Mutations in an antibody Fv modelled against a DUF6673 domain

The target was a DUF6673 domain-containing protein from the Terrabacteria group.

Target sequence: MIEINGIKLEADFMDADFIGQYEDATRHLQQHALAQKVKHYDSLKEGYLEQIKVVNLYFNEIFGEGTADKIFAGKEKNLMAHLQAVATLTDWGNAEKKRLNDFTNKYTQRQAAQVQRQKAQMAGLVFHGKK

Starting heavy (HC) and light (LC) variable domains, each numbered sequentially: VH: QVQLTESGPGLVAPSQSLSITCTVSGFSFTNFSAHWVRQPPGKGLEWLVVIWGDGKAYYNSALKSRLSISKDNSKSQVFLKMNSLQTDDTAMYYCARNWNFKYWGQGTTLTVSS VL: DIELTQSPATLSVTPGDSVSLSCRASQSVSYALHWYQQKSHESPRLLIKYISDRASGIPSRFSGSGSGTDFTLSINSVETEDFGMYFCQQSDERPYTFGGGTKLEIK

All structures and binding effects described here are model predictions, and experiments might show something different.

The first trial introduced LC p.Asp53Arg, which was predicted to weaken binding greatly. In the parent, this CDR-L2 aspartate formed a salt bridge with target Arg27 and both hydrogen bonded to and rested against target His28. The variant could not be placed reliably on the target, so its contacts were unknown. A long, positive side chain facing Arg27 would plausibly bring both repulsion and crowding. The starting design remained the parent.

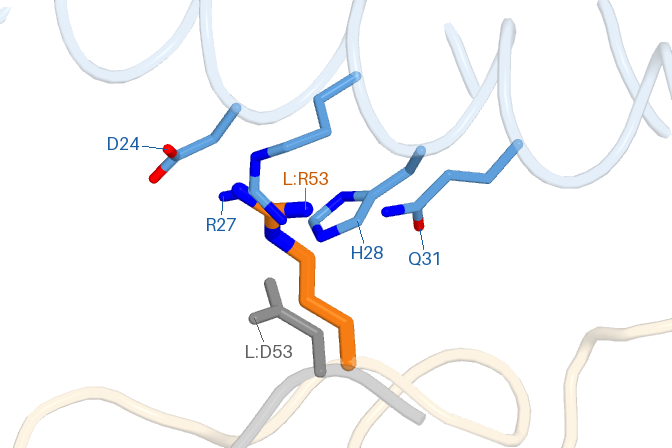
LC p.Asp53Arg, laid onto the parent's pose, is shown near target Asp24, Arg27, His28 and Gln31, with the old side chain in gray, the new one in orange and target residues in blue. The close-ups each come from a single predicted structure, whose polar contacts are dashed; the text counts only contacts that most of the models share.

HC p.Ser33Asp, in CDR-H1, left predicted binding essentially unchanged. The serine had hydrogen bonded to Glu65 in a target loop, and the aspartate bonded to that residue's backbone. LC Arg94 gained a salt bridge with Glu65, but HC Trp52 lost contact with target Asp69, and LC Asp53 lay close to the like charge of target Asp24. The gains and losses may have cancelled, and the serine was retained.

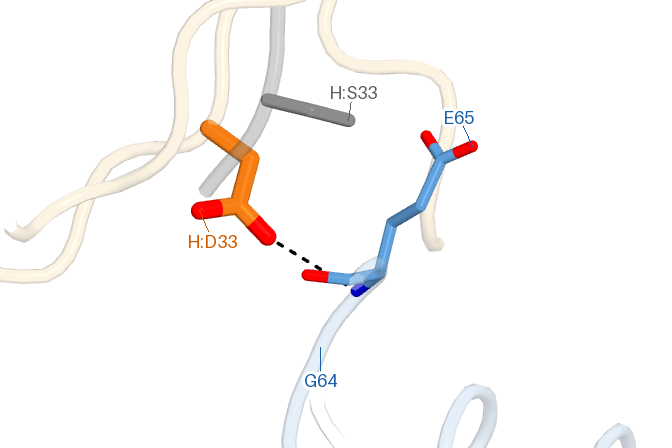
HC p.Ser33Asp is shown with target Gly64 and Glu65.

With LC p.Asp53His, the modelled interaction became much weaker. Again no dependable pose emerged to compare with the aspartate's contacts to target Arg27 and His28. Histidine is usually mostly uncharged at neutral pH, so repulsion alone was an unlikely explanation for both substitutions. Its bulky ring may have fitted poorly against the target helix. The mutation was discarded.

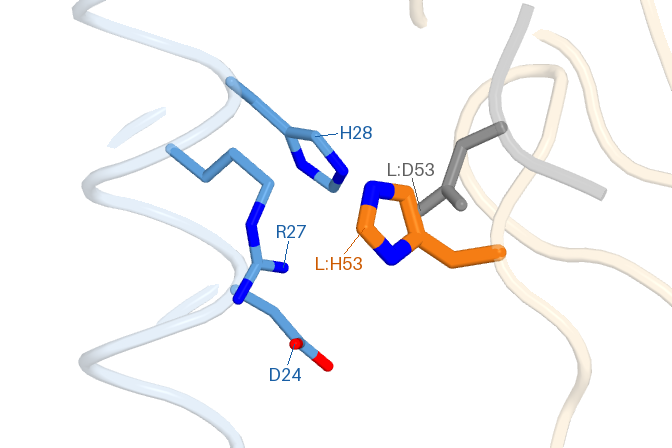
LC p.Asp53His is shown with target Asp24, Arg27 and His28.

The next trial, HC p.Phe32Gln, had a positive predicted effect. Neither the phenylalanine nor the glutamine at this CDR-H1 position made steady contact with the target, so the contacts did not explain the gain. Exchanging an aromatic ring for a flexible, polar side chain might have altered how the loop sat, though this was conjecture. The variant became the parent.

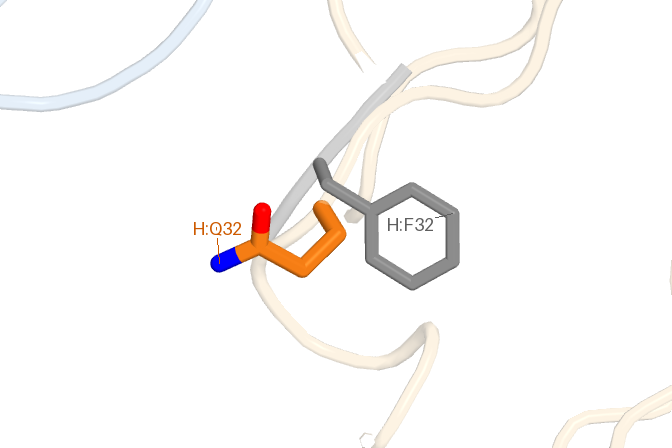
HC p.Phe32Gln is shown, with no target residue near enough to be drawn.

LC p.Asp92Val, in CDR-L3, was predicted to strengthen binding. The aspartate had packed against target Lys53 and formed a salt bridge with it, whereas the valine kept only the packing. Neighbouring LC Glu93 also lost its salt bridge to Lys53, and HC Trp99 lost contact with target Gly64. A lysine offers a hydrocarbon stem as well as a charge, and target Leu57 lay nearby. A compact nonpolar group may therefore have suited this spot better than a carboxylate, which is costly to strip of water. The valine was carried forward.

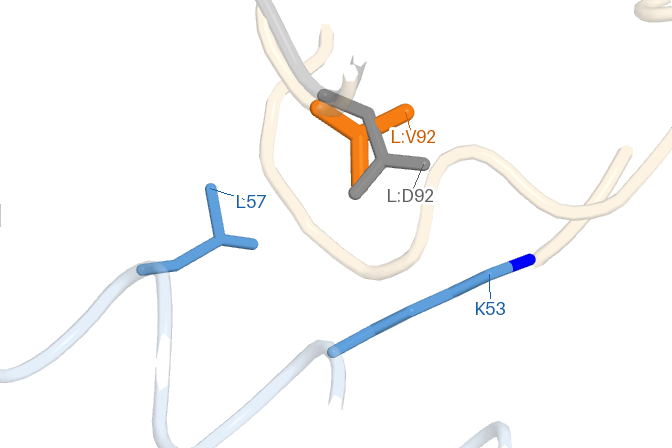
LC p.Asp92Val is shown with target Lys53 and Leu57.

The variant carrying LC p.Val92Phe was predicted to bind more weakly. The ring lay against target Leu57 as well as Lys53, LC Glu93 recovered its salt bridge, and LC Ser28 gained a hydrogen bond to target Lys39. However, Ser28 lost its backbone hydrogen bond with Lys53, LC Asp53 no longer packed against target His28, and LC Tyr96 no longer packed against target Glu65. Such scattered changes suggested that the larger side chain had shifted the light chain's seating. Valine stayed in the parent.

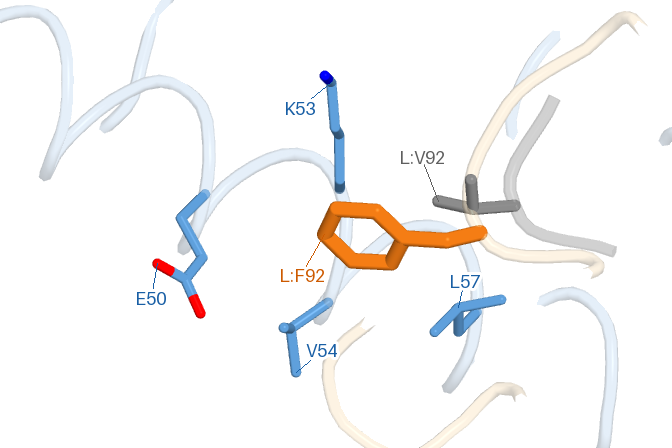
LC p.Val92Phe is shown with target Glu50, Lys53, Val54 and Leu57.

HC p.Phe29Arg made no appreciable difference to predicted binding. Neither side chain at this CDR-H1 position engaged the target consistently. Although the target carried many acidic residues, the added positive charge found no lasting partner among them, and it was not adopted.

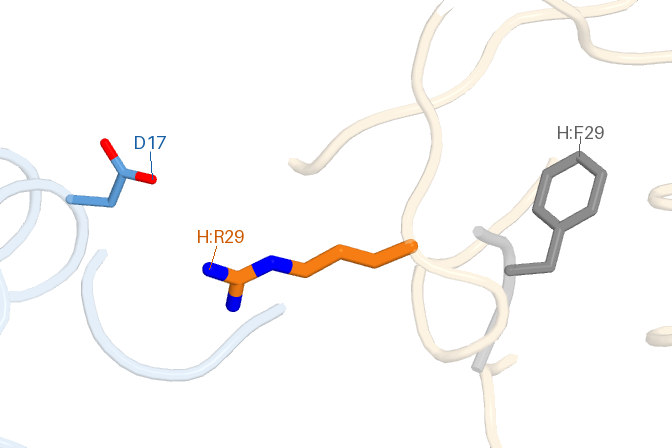
HC p.Phe29Arg is shown with target Asp17, the parent having been laid onto the variant's pose.

For HC p.Trp52Arg, in CDR-H2, the predicted effect was neutral. The tryptophan had covered target Glu65, Gly66 and Asp69. The arginine lay along Glu65, Gly66 and Lys70 and hydrogen bonded to the Gly66 backbone, but brought its charge close to that of Lys70. Around it, HC Val50 packed against Glu65, HC Tyr58 hydrogen bonded to Asp69, and LC Arg94 formed a salt bridge with Glu65, while HC Ser33 and HC His35 lost their hydrogen bonds to Glu65. Repulsion and lost bonds may have offset the new contacts. The parent was unchanged.

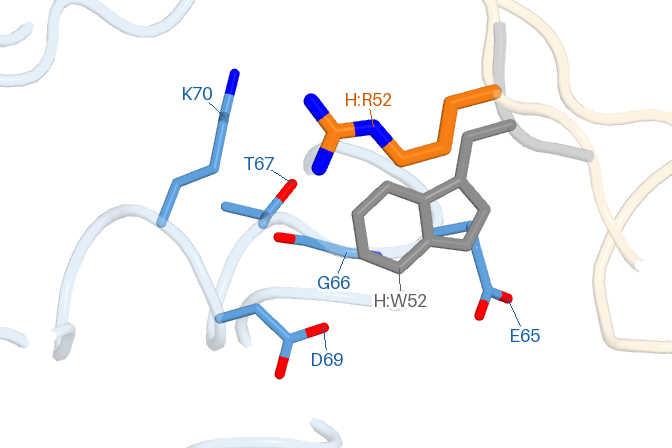
HC p.Trp52Arg is shown with target Glu65, Gly66, Thr67, Asp69 and Lys70.

HC p.Trp52Ala gave a variant predicted to bind more tightly. Of the tryptophan's target partners, the alanine touched only Glu65. As with arginine, HC Val50 met Glu65, LC Arg94 formed a salt bridge with it, and the hydrogen bonds from HC Ser33 and HC His35 disappeared. HC Tyr58 now rested on target Gly66, and HC Trp99 lost contact with Glu65. Removing the large ring probably let the target loop settle differently, and alanine allowed this without placing a positive charge beside target Lys70. This design became the parent.

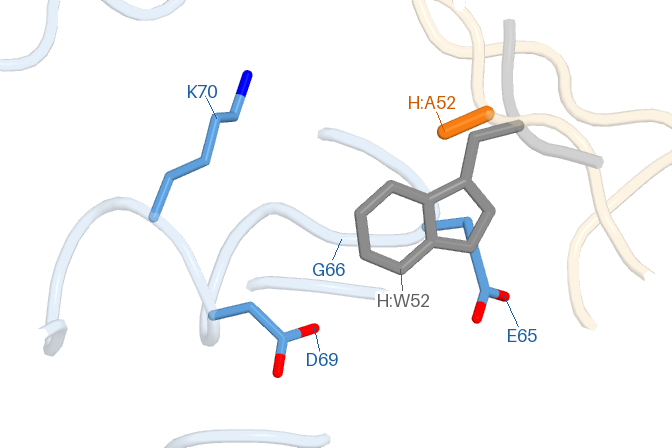
HC p.Trp52Ala is shown with target Glu65, Gly66, Asp69 and Lys70.

After LC p.Asp53Asn, the modelled interaction was about as strong as before. Asparagine gave up the salt bridge with target Arg27 and the hydrogen bond to target His28, but still packed against His28 and found a hydrogen bond with target Gln31. The negative charge thus appeared dispensable, at least in this parent. Together with the arginine and histidine results, this suggested that a small polar side chain was what the site required. Aspartate was kept.

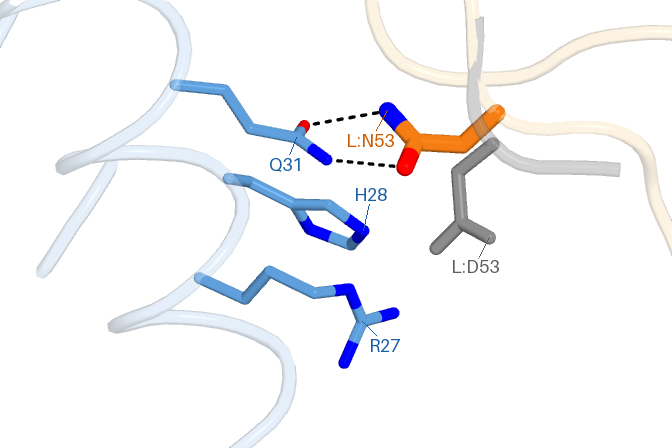
LC p.Asp53Asn is shown with target Arg27, His28 and Gln31.

HC p.Trp99Leu, in CDR-H3, was predicted neither to strengthen nor to weaken binding. The tryptophan had rested on target Glu61, while the leucine touched target Asn60 and Glu65 instead. One nonpolar contact surface apparently substituted for another, so the indole ring did not seem essential. The parent kept its tryptophan.

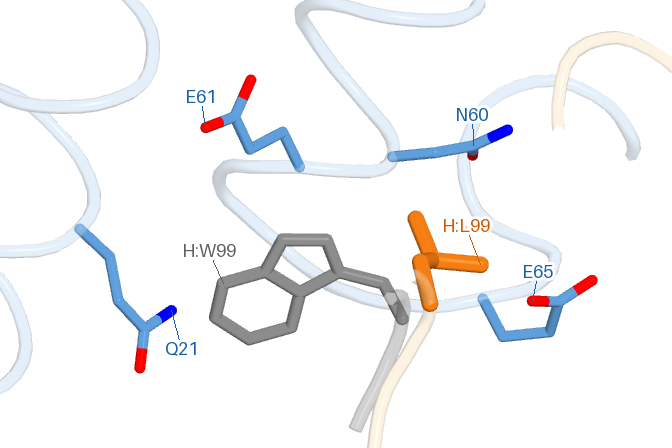
HC p.Trp99Leu is shown with target Gln21, Asn60, Glu61 and Glu65.

HC p.Ser33Asp was tried again, now alongside HC Ala52, and its predicted effect was once more negligible. In this parent the serine merely packed against target Glu65. The aspartate kept that contact and added a hydrogen bond to the Glu65 backbone, and HC Tyr58 also came to touch Glu65. The two carboxylates were close, however, and their repulsion may have consumed any benefit. The mutation was not retained.

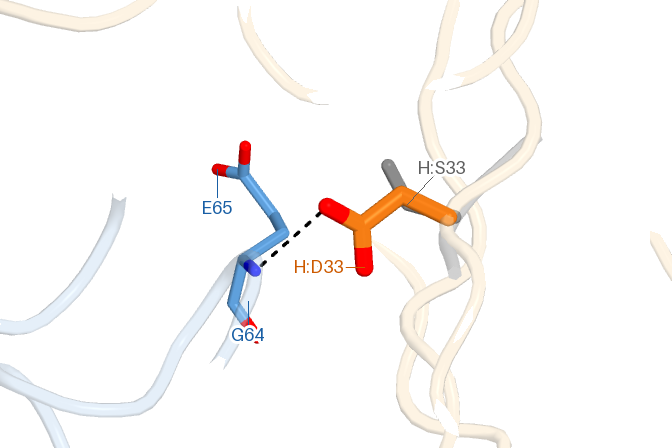
HC p.Ser33Asp is shown in the newer parent with target Gly64 and Glu65.

HC p.Gln32Tyr left the modelled interaction at much the same strength. The glutamine had no steady target partner, and the tyrosine only grazed target Gln21. Since an aromatic ring returned without a clear penalty, the earlier gain could not simply be attributed to removing one. Glutamine remained.

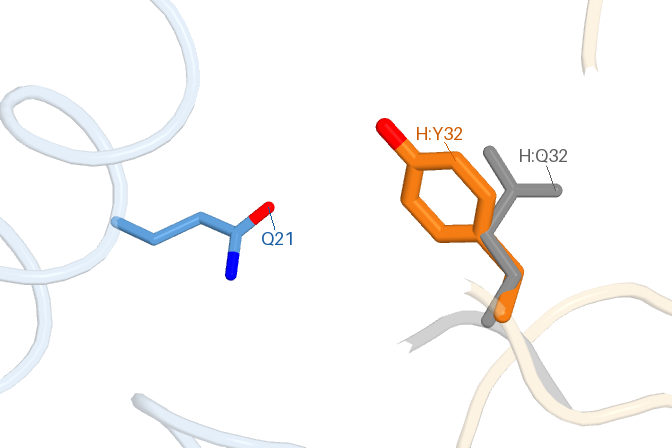
HC p.Gln32Tyr is shown with target Gln21.

The variant with HC p.Trp99Phe was predicted to bind about as well as the parent. Phenylalanine kept the tryptophan's contact with target Glu61 and extended to target Asn60, Gly64 and Glu65, while HC Ser33 lost its packing against Glu65. Touching more residues brought no evident advantage, consistent with a position tolerant of different large nonpolar groups. The mutation was set aside.

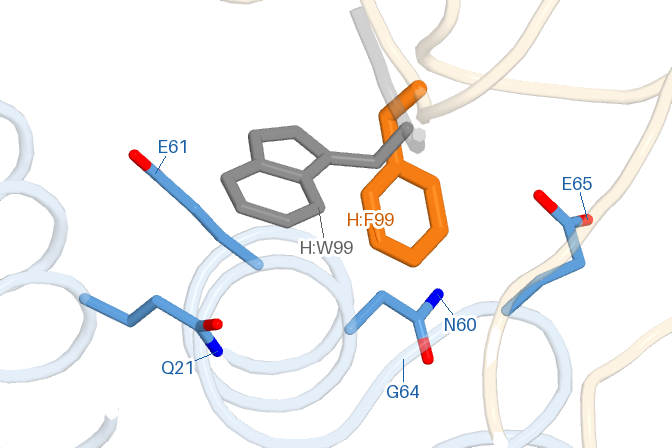
HC p.Trp99Phe is shown with target Gln21, Asn60, Glu61, Gly64 and Glu65.

The best design overall carried HC p.Phe32Gln + HC p.Trp52Ala + LC p.Asp92Val. It was predicted to bind much more tightly than the starting design, and its interface was modelled with confidence.

Final sequences: VH: QVQLTESGPGLVAPSQSLSITCTVSGFSFTNQSAHWVRQPPGKGLEWLVVIAGDGKAYYNSALKSRLSISKDNSKSQVFLKMNSLQTDDTAMYYCARNWNFKYWGQGTTLTVSS VL: DIELTQSPATLSVTPGDSVSLSCRASQSVSYALHWYQQKSHESPRLLIKYISDRASGIPSRFSGSGSGTDFTLSINSVETEDFGMYFCQQSVERPYTFGGGTKLEIK

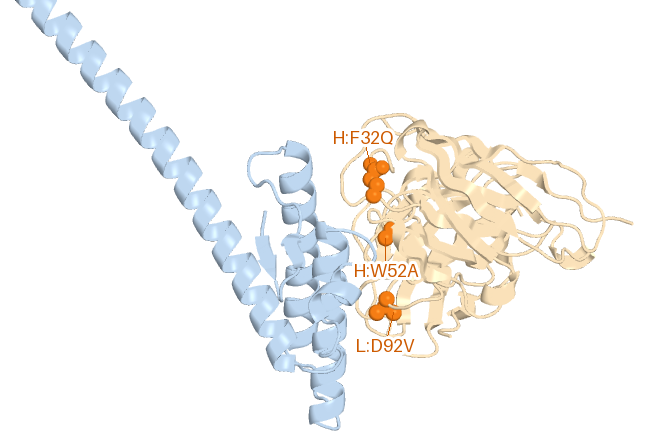
The whole final complex is shown with the target in pale blue, the binder in pale orange and the side chains that differed from the start as orange spheres.

On the target's helical face, the predictions favored nonpolar packing bordered by polar contacts. LC Tyr31 covered target His28, His32, Val54 and Leu57, LC Ala32 also met Leu57, LC Tyr50 lay on target His28 and Glu61, and LC Ser28 hydrogen bonded with target Glu50 and Lys53, although none of these binder positions was varied. Against target Lys53 and Leu57, compact valine at LC 92 was preferred to aspartate or bulky phenylalanine. Beside target Arg27 and His28, the predictions favored a small polar residue at LC 53, either aspartate or asparagine, and strongly disfavored arginine and histidine.

At the target loop spanning Gly64 to Gly66, the predictions favored a small residue at HC 52, with HC Val50 and HC Tyr58 packing nearby. Complementary groups, also left unvaried, surrounded the loop: LC Arg94 paired with target Glu65 and Asp69, LC Tyr96 hydrogen bonded to Glu65, HC Asp54 paired with target Lys70, and HC Asn31 bonded to the backbone of target Ile62. HC 99 accepted tryptophan, phenylalanine or leucine, and HC 32 did better with glutamine or tyrosine than the original phenylalanine had suggested it could, for reasons the contacts left open. The predictions gave no reward for placing like charges beside target Glu65 or Lys70, even when a new hydrogen bond came with them.